The target is a bacterial transcriptional repressor, or possibly one domain of it. Its binding site spans several helices and the adjoining loops, with a largely nonpolar center and charged residues around the rim.

Target sequence: MEATVKQKLVSEFIGKCRSEGLSVTPQRLLIYQALVDDTSHPSPEKVYQTLHADHPTISLATVYKTLETFQKHGLVSLVTTLHNTLRYDPKVKRHHHIVCVKCKKVIDLEDAELDALKIPKAVTRENNLIDYSVHFNVICAECREKK

The variants descended from a 94-residue minibinder that met this site with its third and fourth helices.

Starting binder: SETLRMAYRAVEEAIEKVDSGEFDEEKAELQEIIAKLKGENEEGYEFMKEFYGLFMQFYNAAKAGKATPRSKRKFKEFLQIVLNQLAQMIREAQ

Here is the predicted structure of the unmutated complex.
């Protein structure tokens, strides 16, 4: 990820924490940095493993609770899990994903046509639509070649 | 706050010394700054106190010869993020 994009995400994160009344603590900054640095949409376990070598006082429970707090305040988004695993994304804007069902790789997908889907009347007739996202389940090229 | 600006400069200087691991002056400066922030700026005190704990984890790893080029790069990036938050706190204190 480009350094300028990372800096913008961090600046936006700091601003959002302050507007939500959440303390911007060094530990929260460290966990957020680990999330931004990992483009694989990491699980809490992967974030913990990345941080634990250098910061042994950070527990797995702390990482789980911190990411949950971030998600509840709209600071990060939860990627809809395949096989009941939690995955997190520092991007909160609507975007879509390609998910390999074999290796579980998740790739960001930005597409204007997907952003402009005609929403079926069955959804809007008696409901207020808040948001949607599209996930494509695939077998990626790497997994296809490995048979 | 003048003490928050001192914190900013101390972290800025620490970035320049991550590769060498020679932080003894910055370690002492940070302790003094934390002491001054207590009673002066509670948000700054709590932030800098927790930051010092994480800083000392890297300091101790470096002293033990366990800092890698990757861990040094990650710590420099973390210090830049800490500067971002300190800059925001300085702006709000004006």
């Amino acid at each position: 990820m480009e350094a300028t994009v990372k800096q913008k995400l961090v600046s936006e994160f700091i601003g959002k924490c302050r507007s939500e009344g959440l303390s911007v603590t060094p530990q929260r900054l460290l966990i957020y940095q680990a999330l931004v640095d990992d483009t694989s949409h990491p699980s809490p376990e992967k974030v913990y493993q990345t941080l634990h070598a250098d910061h042994p006082t950070i527990s797995l429970a702390t990482v789980y609770k911190t990411l949950e707090t971030f998600q509840k305040h709209g600071l990060v988004s939860l990627v809809t899990t395949l096989h009941n695993t939690l995955r997190y994304d520092p991007k909160v804007k609507r975007h879509h994903h390609i998910v390999c069902v074999k290796c579980k790789k998740v790739i960001d997908l930005e597409d204007a046509e997907l952003d402009a889907l005609k929403i079926p009347k069955a959804v809007t007739r008696e409901n207020n639509l808040i948001d949607y996202s599209v996930h494509f389940n695939v077998i990626c090229a790497e997994c296809r070649e490995k048979k | 706050s003048e003490t928050l600006r001192m914190a900013y400069r101390a972290v800025e200087e620490a970035i320049e010394k991550v590769d060498s691991g020679e932080f003894d002056e910055e370690k002492a400066e940070l302790q003094e700054i934390i002491a001054k922030l207590k009673g002066e700026n509670e948000e700054g005190y709590e932030f800098m106190k927790e930051f010092y704990g994480l800083f000392m984890q890297f300091y101790n790893a470096a002293k033990a010869g366990k800092a890698t080029p990757r861990s040094k790069r990650k710590f420099k990036e973390f210090l830049q993020i800490v500067l971002n938050q300190l800059a925001q706190m300085i702006r709000e204190a004006q």

All structures and binding effects here were computed, and would need testing at the bench.

## Design 1: L54F+T68S

The predicted effect of L54F+T68S on binding was favorable relative to the start. In helix 3, binder L54 had rested against target P26, L30 and H55. The larger phenylalanine kept these neighbors and also reached target Q27 and I58. Loop position 68 made no lasting contact as either residue, so fuller packing at 54 was the likelier cause, though it was not tested alone. Both mutations were carried forward.

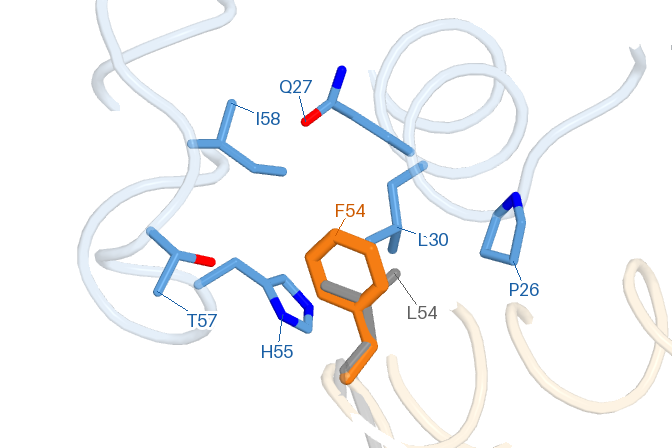
L54F beside target P26, Q27, L30, H55 and I58, with the old side chain gray, the new one orange and target residues blue. Throughout, dashed lines are the polar contacts of just the one model drawn; only those that persist from model to model count as bonds in the text.

## Design 2: E50N+E92T

When introduced into the best design so far, E50N+E92T severely impaired predicted binding. In helix 3, N50 still touched target P26 but lacked the glutamate's hydrogen bond to the backbone of target Q27. In helix 4, T92 only grazed target R18, where E92 had packed and formed a salt bridge. Either shorter, uncharged side chain could have caused the decline, and neither was kept.

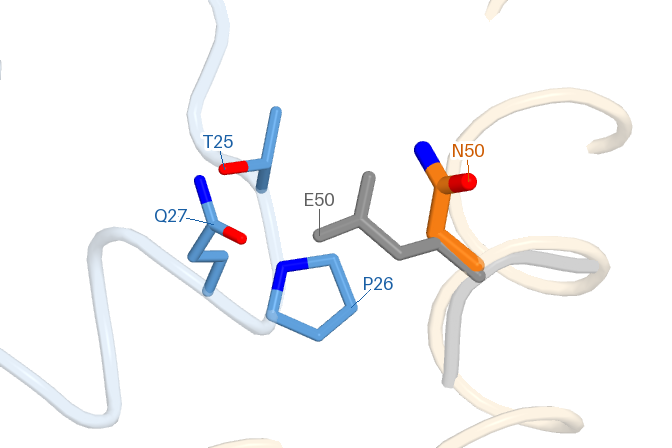
E50N with target T25, P26 and Q27.

## Design 3: S71R

S71R was worth a look, because it improved modelled binding. The serine in helix 4 had made a hydrogen bond to target D54. Arginine lay against that aspartate, bonded to its backbone and formed a salt bridge with it. As the only mutation, it earned the credit, probably because a long, positive side chain suited this acidic edge. It joined the best design so far.

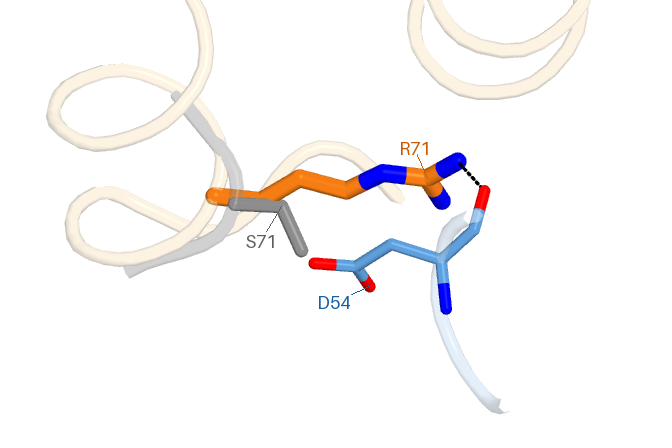
S71R with target D54.

## Design 4: Q88M

Introducing Q88M left predicted binding about the same. Glutamine and methionine both lay against target I14 and R18 from helix 4, so a less polar side chain of similar length apparently added little. Q88 stayed.

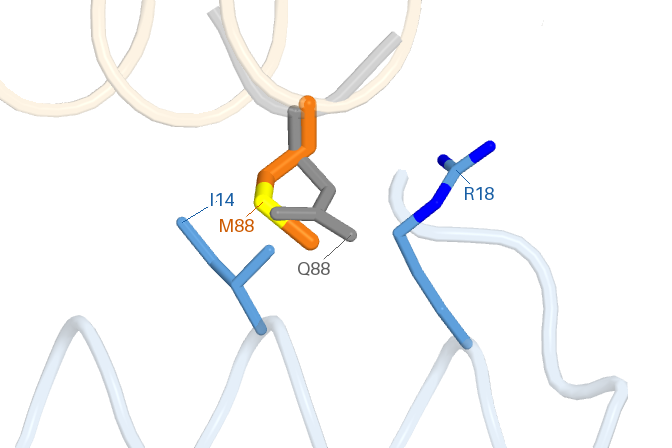
Q88M with target I14 and R18.

## Design 5: F47I+R71D

The computed effect of F47I+R71D was strongly unfavorable. In helix 3, F47 had covered target V24, T25, P26 and L29, while binder R71 had paired with target D54. The variant could not be placed reliably on the target, so its contacts were unknown. Losing the ring and bringing a negative charge toward an aspartate were both plausible causes. The pair was dropped.

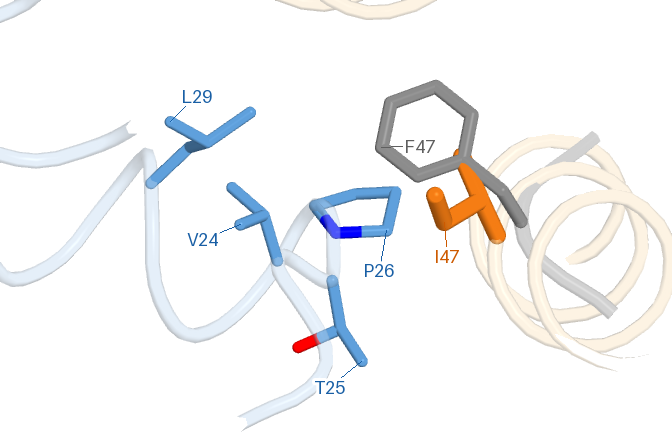
F47I with target V24, T25, P26 and L29.

## Design 6: K74H+M89W

When made in helix 4, K74H+M89W impaired predicted binding. H74 preserved a backbone hydrogen bond to target Q33 but lost the lysine's salt bridge with target D37. Position 89 hardly reached target R18 as either methionine or tryptophan. The lost charge pair may have mattered in this setting, but a cost from the bulky tryptophan could not be excluded. Neither mutation was retained.

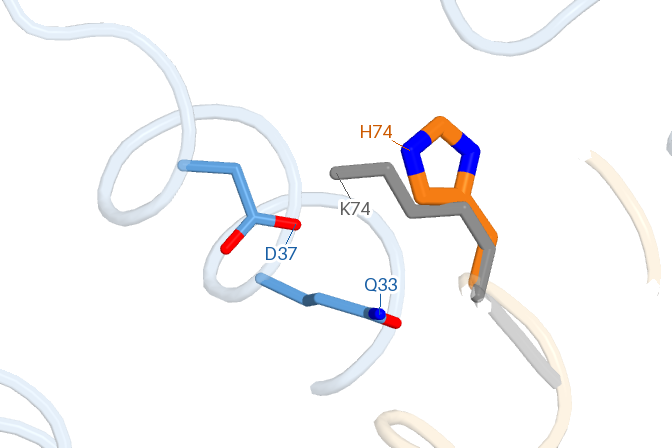
K74H with target Q33 and D37.

## Design 7: I81A+N84I

I81A+N84I merited attention, because it improved computed binding. In helix 4, I81 had touched target V10, L29 and Q33, whereas alanine reached only L29. One turn along, I84 settled against target S11 and I14, which the asparagine had merely brushed. Nearby, binder E77 and Q85 gained hydrogen bonds to target Q33 and R18 respectively, while binder K74 lost its bond to Q33. The new nonpolar packing at 84 was a plausible source of the gain, but the mutations were not separated. Both were carried forward.

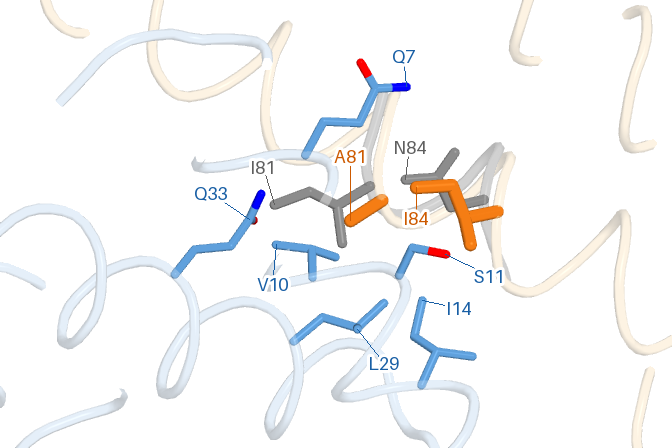
I81A+N84I with target V10, S11, I14, L29 and Q33.

## Design 8: F51I+Q85M

Introducing F51I+Q85M lowered predicted binding. I51 still met target P26. M85 kept the packing against target I14 and V24, but exchanged a hydrogen bond to target R18 for simple contact. Along helix 3, binder F47 lost target T25, binder E50 lost its bond to target Q27, and binder F54 lost target I58. This suggested that the F51 ring helped seat the helix, although Q85M may have contributed. The pair was set aside.

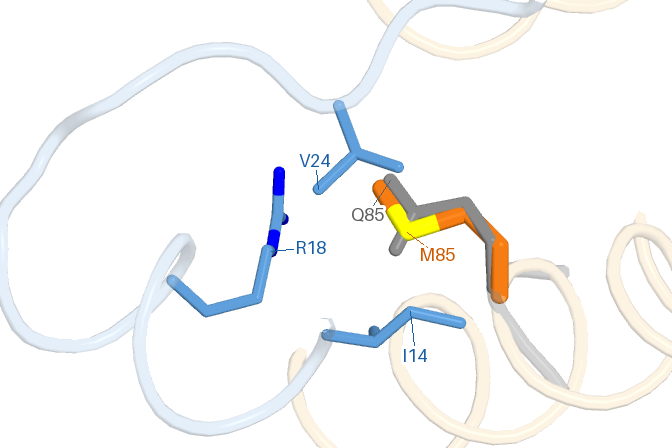
Q85M with target I14, R18 and V24.

## Design 9: V18T+E77D

The modelled effect of V18T+E77D was essentially null. Binder position 18, in helix 1, had no stable contact with the target before or after. In helix 4, D77 reproduced the glutamate's salt bridge with target K6 and backbone hydrogen bond to target Q33, and remained near the like charge of target D37. Binder R70 lost a salt bridge with target D54 at no evident cost. The best design so far was unchanged.

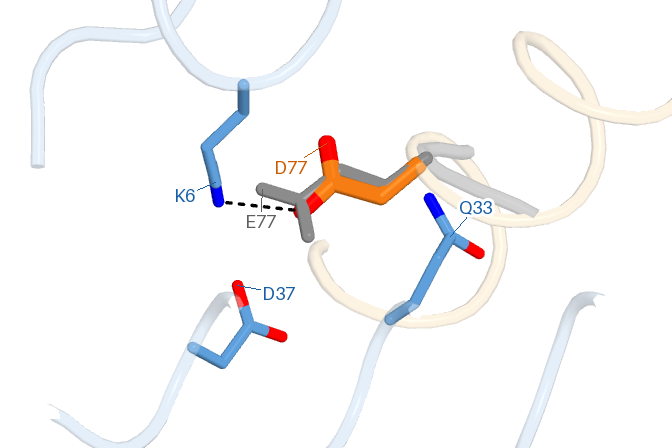
E77D with target K6, Q33 and D37.

## Design 10: R70K+Q85L

When introduced into helix 4, R70K+Q85L had little effect on predicted binding. K70 gave up the arginine's salt bridge with target D54. L85 lay against target I14, R18 and V24 without the glutamine's hydrogen bond. Both polar interactions therefore looked dispensable, unless packing compensated, which pointed toward F51I as the larger problem in design 8. Neither mutation was adopted.

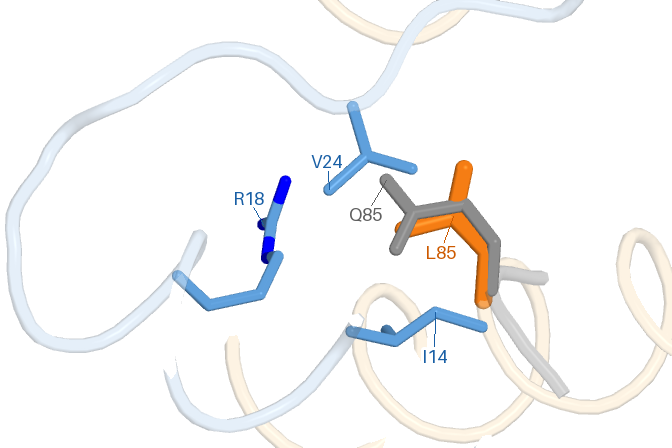
Q85L with target I14, R18 and V24.

## Design 11: F47W+F78V

F47W+F78V was worth a look, because it sharply impaired modelled binding. W47 made a hydrogen bond to the backbone of target V24 but lost the phenylalanine's broad packing. In helix 4, F78 had pressed against target P26 and L30, whereas valine only skimmed the surface. Binder E50 also lost its hold on target P26 and Q27. One side chain may have been too large and the other too small for the nonpolar center. Both were rejected.

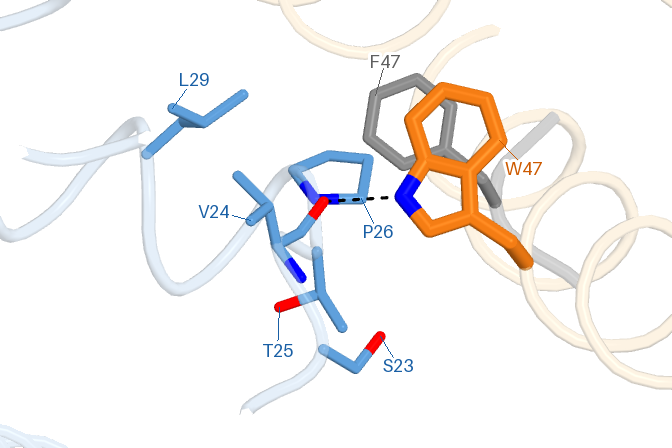
F47W with target S23, V24, T25, P26 and L29.

## Design 12: K74I+A81F

Introducing K74I+A81F left computed binding roughly intact. I74 lost the salt bridge with target D37, but also removed a positive charge near target K6 and made a backbone hydrogen bond to target Q33. F81 touched target V10 and Q33 instead of L29. Gains and losses may have cancelled, and the D37 bridge did not appear essential. The pair was not carried forward.

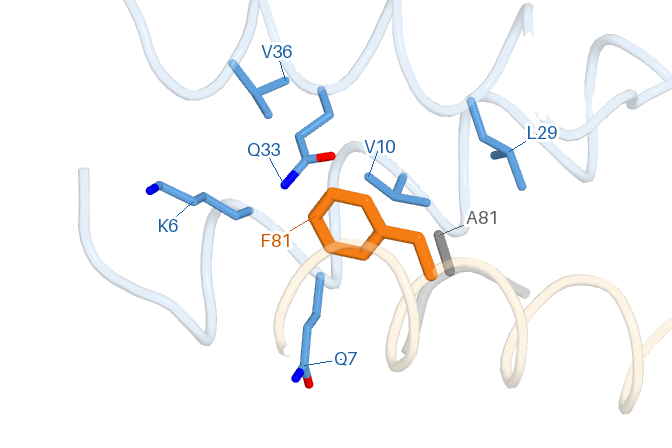
A81F with target V10, L29, Q33 and nearby residues.

## Design 13: A81G

The predicted effect of A81G was negligible. Glycine gave up the alanine's packing against target L29 and made only glancing contacts, suggesting that this methyl group contributed little. A81 stayed.

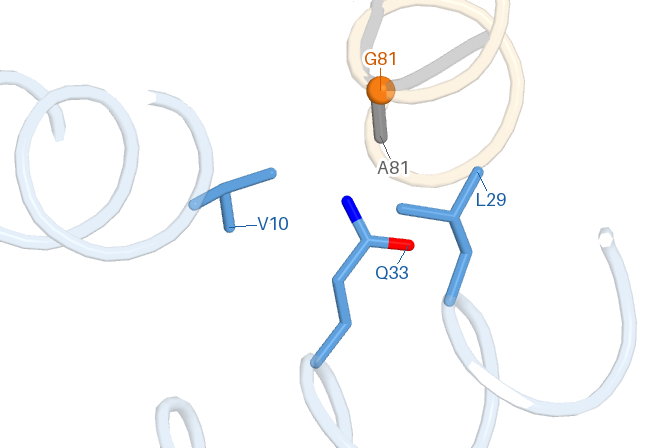
A81G with target V10, L29 and Q33.

## Design 14: F54H+Q57Y

When placed in helix 3, F54H+Q57Y hardly changed predicted binding. Binder H54 lost target P26 and Q27, but kept target L30, H55 and I58 and added a hydrogen bond to H55. Binder Y57 replaced hydrogen bonds to target H55 and T57 with packing along target H55, P56 and T57. These opposite trades between polar and nonpolar contact may have balanced. Neither mutation was kept.

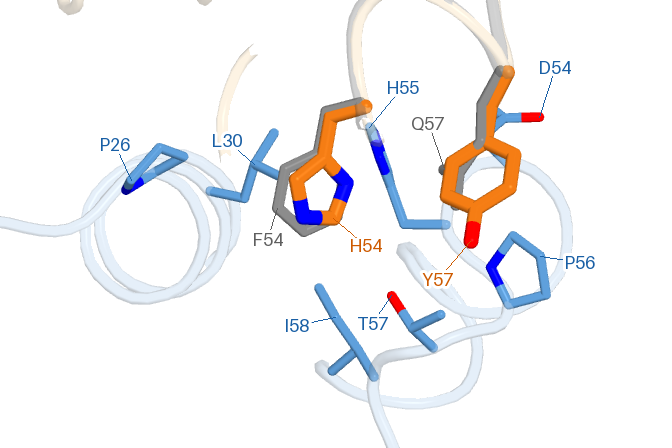
F54H+Q57Y with target P26, L30, H55, P56, T57 and I58.

## Design 15: E43W

E43W was of interest because it scarcely moved computed binding. The glutamate in helix 3 had formed a salt bridge with target R18, while tryptophan found no lasting partner. Binder E92 gained packing against that arginine, perhaps offsetting the loss. E43 stayed.

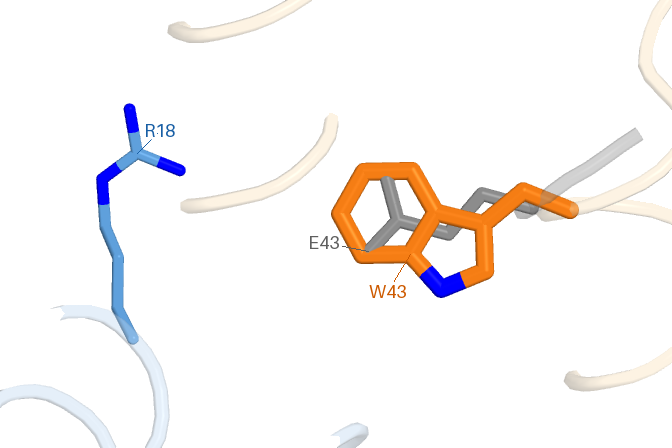
E43W with target R18.

## The best design overall

Design 7 was the best, carrying L54F+T68S+S71R+I81A+N84I. Its predicted binding was far better than that of the start, and its interface was modelled with confidence.

Final binder: SETLRMAYRAVEEAIEKVDSGEFDEEKAELQEIIAKLKGENEEGYEFMKEFYGFFMQFYNAAKAGKASPRRKRKFKEFLQAVLIQLAQMIREAQ

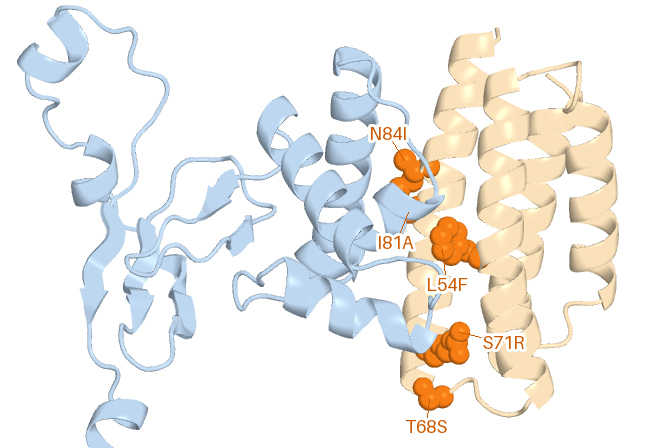
The final complex, with the target pale blue, the binder pale orange and side chains that differ from the start as orange spheres.

## What this target wants

The predictions favored phenylalanines at binder positions 47, 51, 54 and 78, gathered around target P26 and its nonpolar neighbors, although histidine at 54 was tolerated alongside Y57. At the rim they favored arginine at 71 facing target D54, the only gain isolated to one mutation. They also favored nonpolar I84 against target S11 and I14, introduced together with A81, and glutamates at 50 and 92 for the target's Q27 backbone and R18.

Binder positions 43, 70, 77, 81, 85 and 88 each accepted a substitution with little predicted change. The changes to avoid, all seen only in pairs, were resizing the rings at 47, 51 or 78, reversing the charge at 71, replacing both E50 and E92 with shorter neutral residues, and combining H74 with W89.